Target, a DUF4142 domain-containing protein from Alphaproteobacteria: MDRRHVLATLAAAVAAGPALAQQTMGSGSSGAAMSGTSSQMSGGMMPMGQAEQQYMQRTMMVGSVALETSKIALEKARNDDVKQFAKFEAEEQQTVAEIIRSMGDPSSTASTQSMPQGDMAQMVEKLRGTQAGAEFDRMYVMGQIQGHQELLKVQEEYIRGGQNMHVKHIAMLAAGRIREHIEDLQDLQKRKG

Starting design, a 63-residue minibinder: RRRRRRRHEFWRLLLKVVFRLSPGFSEEDFRELVALVKKSMDSGMSPEEFAERLREFAREKRQ

Here is the predicted structure of the unmutated complex.
């Protein structure tokens, strides 16, 4: 029973991705400038503009917190399911970072250099200073939920308004996976309650 | 636990394929890929077999 739900959730998130609805709504509701302007934007893919660069920068920034805290949790988490989440999260965020770096202009610093800074760095260091045990695990899971909710907003905002289909496809896959992670994290939080 | 590992591995493979091929994707191509993912997940396909199916998909789209 639960096995089929879990697998269907990943596939449903990808299949239910709003690409078709966004394409249809974008064509009909946004006006002709987006879908009827083939003479300027030939072939259905828009160039990389400020919206794409801001999307990539925000995704990298928020993702860097999830990555760094997951590395800490690999060392300190006591719950085996939390450790497994941290392992997969670290690997997945590393893959996203590699892909976003590859999409960006190699000469641009906006998409290629993103580490936790300011308040985000302080959040990472607060977790690092928390003693291993149940409180560490709770703090990690709570922080991951908050970070994933922020990261989901970043993806959804780009999916709704972004004009680069390549970036939009990446955002749709990320959004689906983020929703799965939020469910997993909420399950972990509930069981430890 | 084994299913979380499988979803993890599937998603990473899928993301890499979309990144590599998506500049040339039509909306139909994307829908076909999503259908392949659903079929592969429902059938219990291994990540290694899924990677091979993705390579076949990629070859078909390169003309």

The site is helical. The target's Val96, Ile99, Ile170 and Leu173 form a hydrophobic patch, bordered by Phe88, Glu91, Glu92, Thr95, His166 and Arg177. The binder lays its first helix across this surface, while its second reaches the target's Met165, His169, Met172 and N-terminal region. All structures and outcomes here come from computation, not measurement.

## Round 1: K38N

K38N is predicted to be neutral for binding. Lys38, in the binder's second helix, rests against the target's Ala11, whereas the shorter Asn only grazes Leu7, and the pose shifts. The original contact appears to matter little. The starting sequence remains the working design.

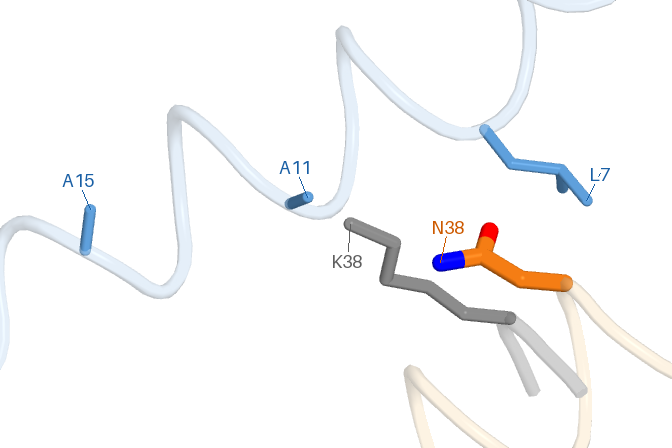
K38N near the target's Leu7, Ala11 and Ala15, with the old side chain in gray, the new one in orange and target residues in blue. Each close-up shows one of several predicted models, with close polar atoms joined by dashes; the text follows the consensus of the predictions, so the two can differ.

## Round 2: K16S

With K16S, predicted affinity goes down. The long first-helix Lys16 lies against the target's Thr95, which Ser hardly reaches. The binder moves, and its Trp11 loses touch with the target's Leu173. Since the Thr95 contact also vanishes harmlessly in round 1, this wider disturbance, or serine's lower helix propensity, is a likelier cause. Lys16 stays.

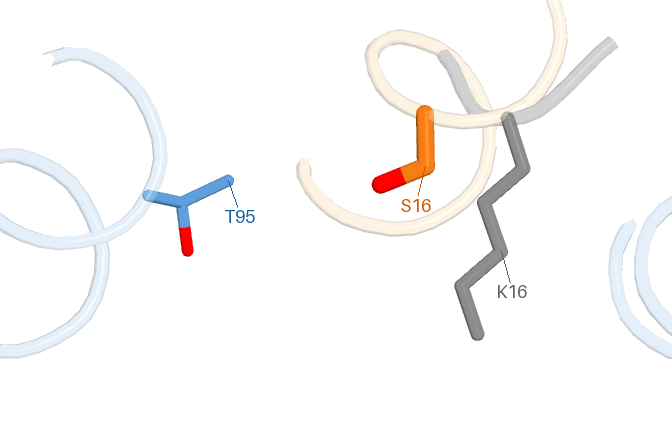
K16S beside the target's Thr95, with the old binder superposed on the new pose.

## Round 3: R12Y

The bottom line on R12Y is poorer predicted binding. The binder's Arg12 forms a salt bridge with the target's Glu91, touches Glu92 and hydrogen-bonds to Thr95. Tyr contacts the same residues and keeps the hydrogen bond, but not the salt bridge. Despite new contacts elsewhere, the binder's Trp11 loses Val96 and its hydrogen bond to the Leu173 backbone, and Leu15 loses Ile170. The bulky ring may unsettle its neighbors, and it is not kept.

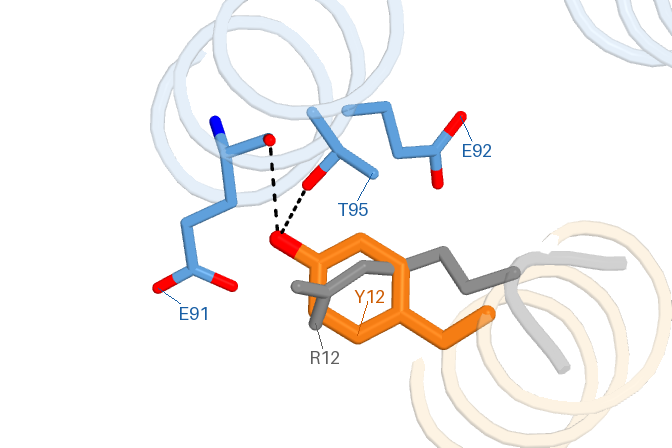
R12Y with the target's Glu91, Glu92 and Thr95.

## Round 4: W11Y

W11Y is expected to be neutral for binding. The binder's Trp11 sits among the target's Glu92, Val96, Leu173 and Arg177, hydrogen-bonding to the Leu173 backbone. Tyr gives up that bond and Val96 but picks up Ala174. A smaller aromatic ring seems sufficient, though the working design keeps Trp.

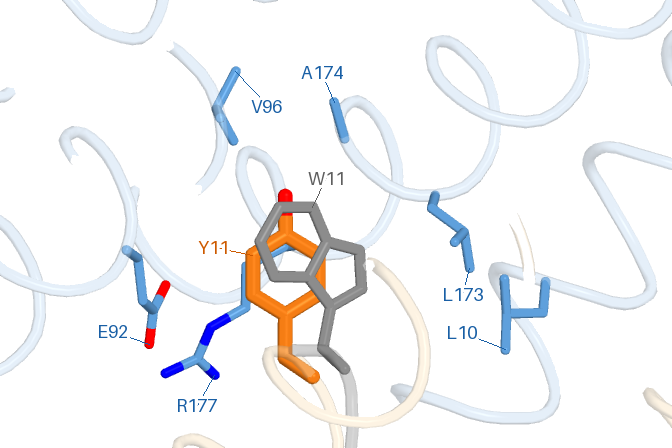
W11Y among the target's Glu92, Val96, Leu173, Ala174 and Arg177.

## Round 5: R1M and K38E

For R1M with K38E, predicted affinity stays about level. The binder's Arg1 makes a backbone hydrogen bond to the target's Gln84, and Lys38 touches Ala11. In the shifted pose, neither replacement holds a lasting contact. Both positions look peripheral, and neither substitution is carried forward.

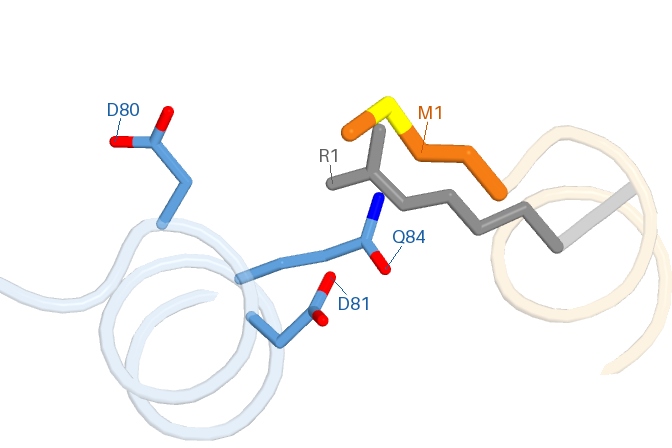
R1M near the target's Asp80, Asp81 and Gln84.

## Round 6: H8E and K38R

The verdict on H8E with K38R is much poorer predicted binding. No reliable pose emerges, so there are no new contacts to read. The binder's His8 normally lies against the target's Phe88 and hydrogen-bonds to Glu91 and Glu92, where another carboxylate would plausibly be repelled. Arg38 may also contribute, and both are dropped.

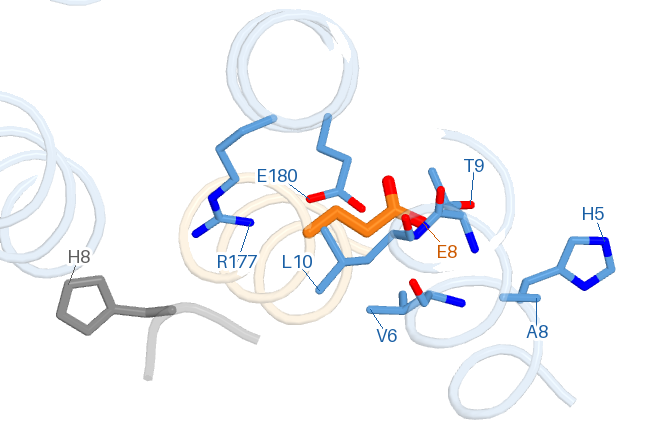
H8E, with the variant superposed on the earlier pose and the target's His5, Val6, Arg177 and Glu180 among the residues drawn.

## Round 7: R7N and E27L

R7N with E27L is predicted to be unfavorable for binding. The binder's Arg7 forms salt bridges with the target's Glu180 and Asp184. Asn keeps a contact with Val6 and hydrogen-bonds to Glu180, but cannot pair charges. In the second helix, Leu27 only brushes the target's Met165, which Glu27 lay against, and the pose shifts. Either loss could be responsible, and the working design stands.

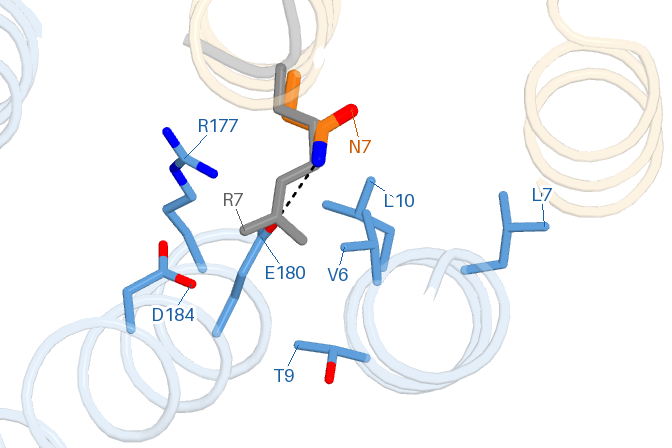
R7N near the target's Val6, Arg177, Glu180 and Asp184.

## Round 8: W11I and F30N

With W11I and F30N, predicted affinity falls sharply, and the binder cannot be placed with confidence. The pair removes the binder's Trp11 ring from the hydrophobic patch and its Phe30 ring from the target's His169 and Met172. Losing so much nonpolar surface is a plausible cause, though the effects cannot be separated. Neither is kept.

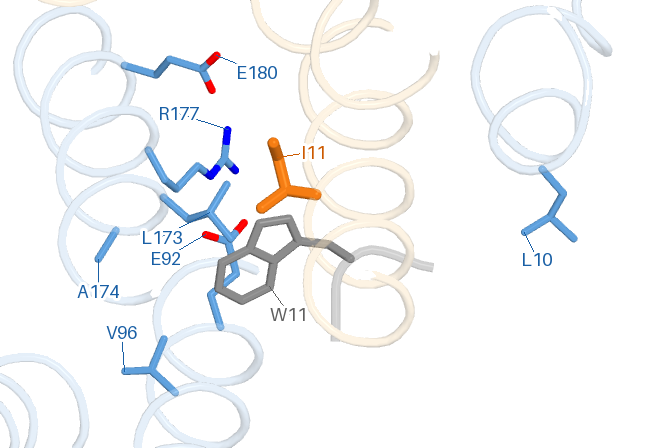
W11I with the target's Glu92, Val96, Leu173 and Arg177.

## Round 9: W11F and L15I

The upshot of W11F with L15I is improved predicted binding. The binder's Phe11 keeps the target's Glu92, Val96 and Arg177 without Trp's hydrogen bond, and Ile15 meets Ile99, Ile170 and Leu173 just as Leu did. Elsewhere, the binder's Arg4 gains contact with Asp184, and Phe25 with His169. The pair may fit the patch more comfortably, but neither can take individual credit. Both enter the working design.

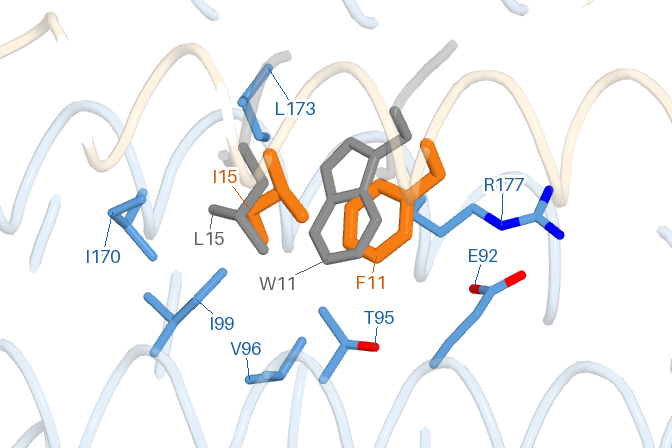
W11F and L15I against the target's Glu92, Val96, Ile99, Ile170, Leu173 and Arg177.

## Round 10: F11M and F30Y

F11M with F30Y is predicted to be strongly unfavorable for binding, leaving no trustworthy pose. Flexible Met replaces the binder ring lying against the target's Val96 and Arg177, while Tyr adds a hydroxyl to the ring beside His169 and Met172. As in round 8, both positions change together, so either could be the sensitive one. Both phenylalanines stay.

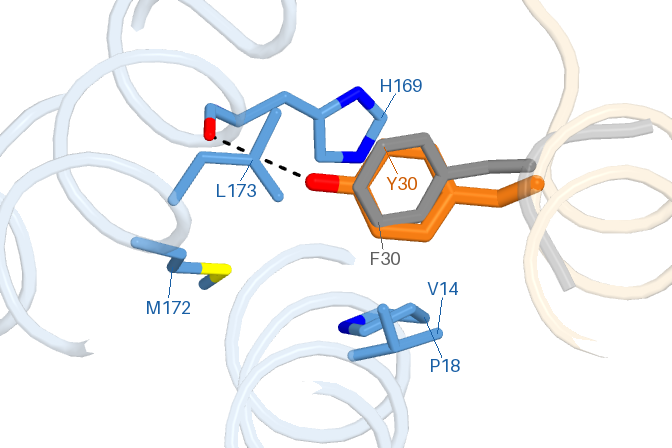
F30Y near the target's His169, Met172 and Leu173.

## Round 11: I15Y and P23E

For I15Y with P23E, predicted affinity drops steeply. The binder's Tyr15 keeps Ile's partners and adds the target's Val96, while Glu23 touches His166 as Pro did. However, the pose shifts, and the binder loses the contacts of Phe19 with Ser102 and Phe25 with His169. Tyr may be too large for the patch, or the loop may need proline's rigidity. The pair is discarded.

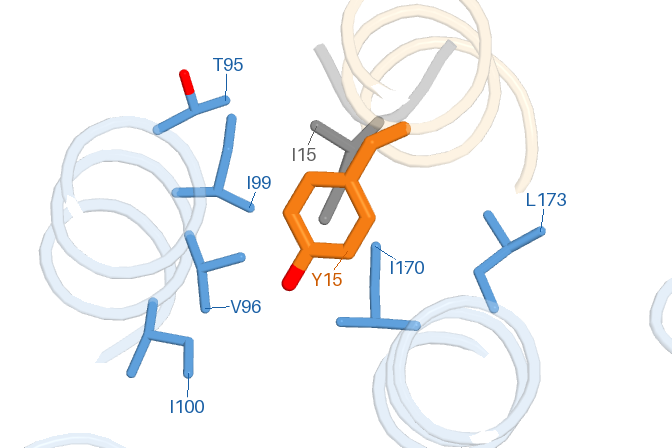
I15Y among the target's Val96, Ile99, Ile170 and Leu173.

## Round 12: L14I and F19D

The bottom line on L14I with F19D is better predicted binding. The binder's Ile14 touches the target's Leu173, as Leu did. Phe19 lay against Ile99, Ser102 and Met103; Asp keeps only Ile99 but hydrogen-bonds to His166. The binder's Phe30 also gains Leu173, while Ser22 loses His169. A polar partner may suit this edge of the patch, though Ile14 could share the credit. Both join the working design.

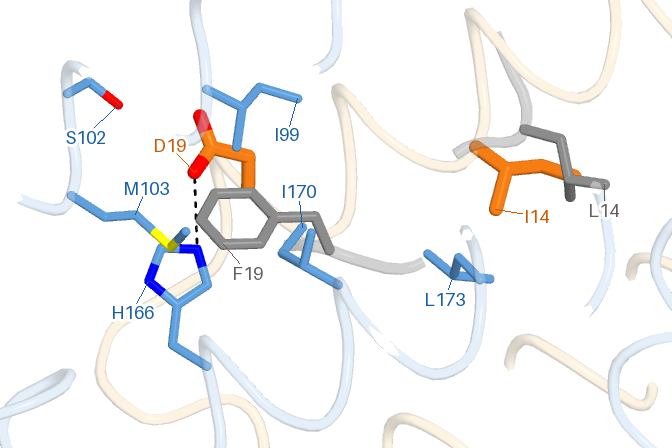
F19D and L14I with the target's Ile99, Ser102, Met103, His166 and Leu173.

## Round 13: R7N and F11P

R7N with F11P is expected to be highly unfavorable for binding, and no dependable pose is found. The binder's Arg7 was touching the target's Glu180, and Phe11 was contacting Glu92, Val96, Leu173 and Arg177. Proline removes that ring and tends to break helices, making it the likelier culprit, although Asn7 also appears in round 7's setback. Neither is adopted.

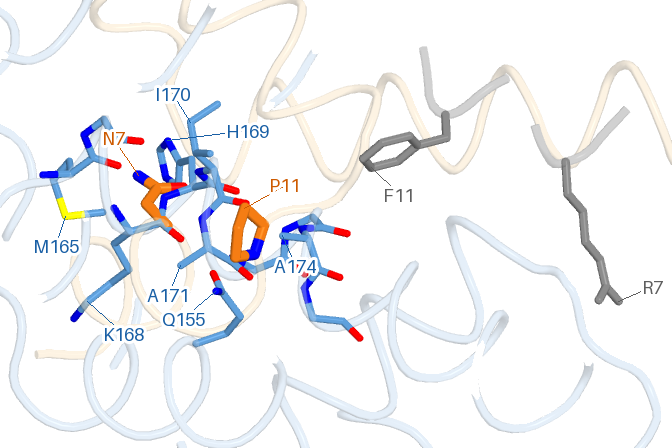
F11P and R7N, with the variant superposed on the earlier pose and the target's His166, His169, Ile170 and Leu173 among the residues drawn.

## Round 14: R12L

With R12L, predicted affinity goes up. The binder's Arg12 trades its salt bridge with the target's Glu91 for leucine's packing against Glu92 and Thr95, and Phe30 gains the target's Ala13. This lone substitution shows that the salt bridge is dispensable in the model. Helix-friendly Leu probably fits the nonpolar parts of those side chains better than Tyr, though round 3 uses a different background. Leu12 enters the working design.

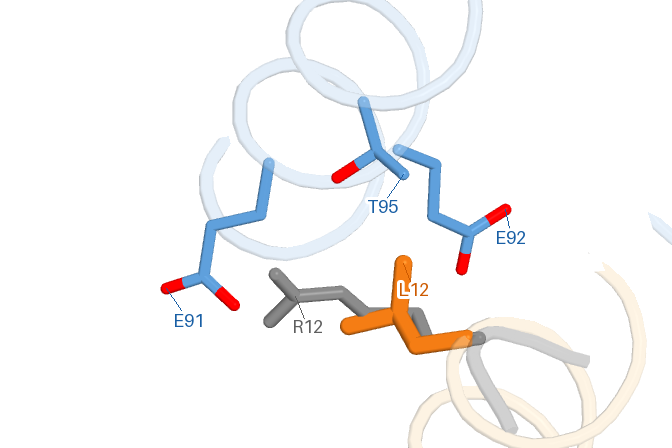
R12L beside the target's Glu91, Glu92 and Thr95.

## Round 15: L13V and K38R

The verdict on L13V with K38R is far poorer predicted binding. Binder position 13 has no stable target contact either way, and Arg38 loses the contact Lys made with the target's Leu10. The pose shifts, separating the binder's Phe30 from Ala13 and Met41 from Val6. These contacts hardly explain so large a drop; Val may weaken the first helix, or Arg may displace the second. Neither is retained.

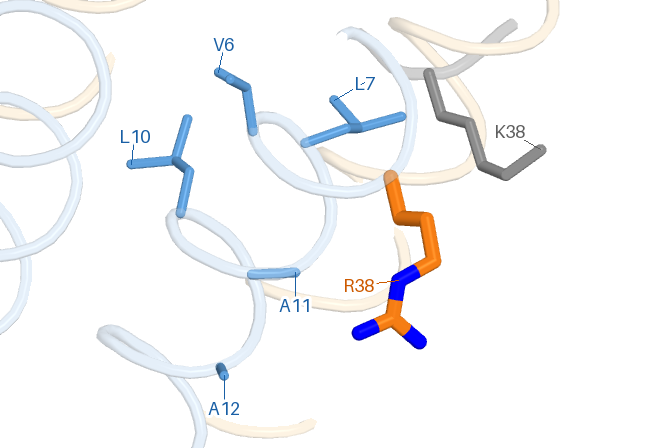
K38R near the target's Val6, Leu7, Leu10 and Ala11.

## The final design

The best design comes from round 14 and carries W11F, R12L, L14I, L15I and F19D. It is predicted to bind far better than the start, with a confidently modelled interface.

Final sequence: RRRRRRRHEFFLLIIKVVDRLSPGFSEEDFRELVALVKKSMDSGMSPEEFAERLREFAREKRQ

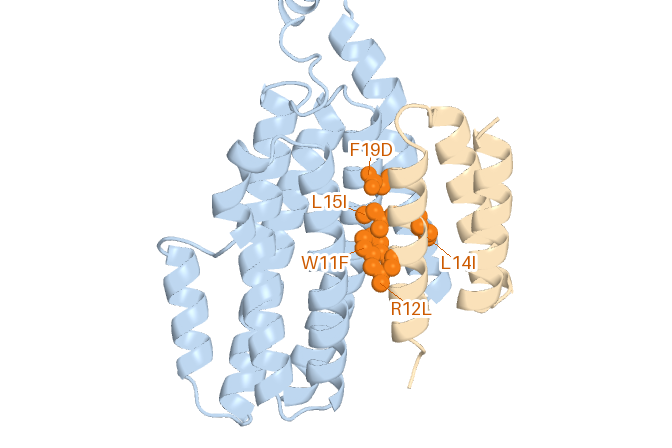
The final complex, with the target in pale blue, the binder in pale orange and side chains that differ from the start as orange spheres.

## What this target wants

The predictions favor a first helix that covers the target's Val96, Ile99, Ile170 and Leu173 with an aromatic ring at binder position 11, Phe in the best design, and aliphatic side chains at 14, 15 and 18. They favor Leu12 against the target's Glu92 and Thr95, and Lys over Ser at 16.

Around that core, the best model has the binder's His8 hydrogen-bonding to Glu91 and Glu92, Asp19 hydrogen-bonding to His166, and Arg4 and Arg7 pairing with the target's Asp184 and Asp2. From the second helix, Phe30 covers the target's His169, Met172 and Leu173.

The predictions disfavor Tyr at 12. Evidence from paired substitutions, which is less certain, also warns against a nonaromatic residue at 11, Tyr at 15, Glu at 8, Asn at 7, replacing Phe30, and Arg at the otherwise tolerant position 38.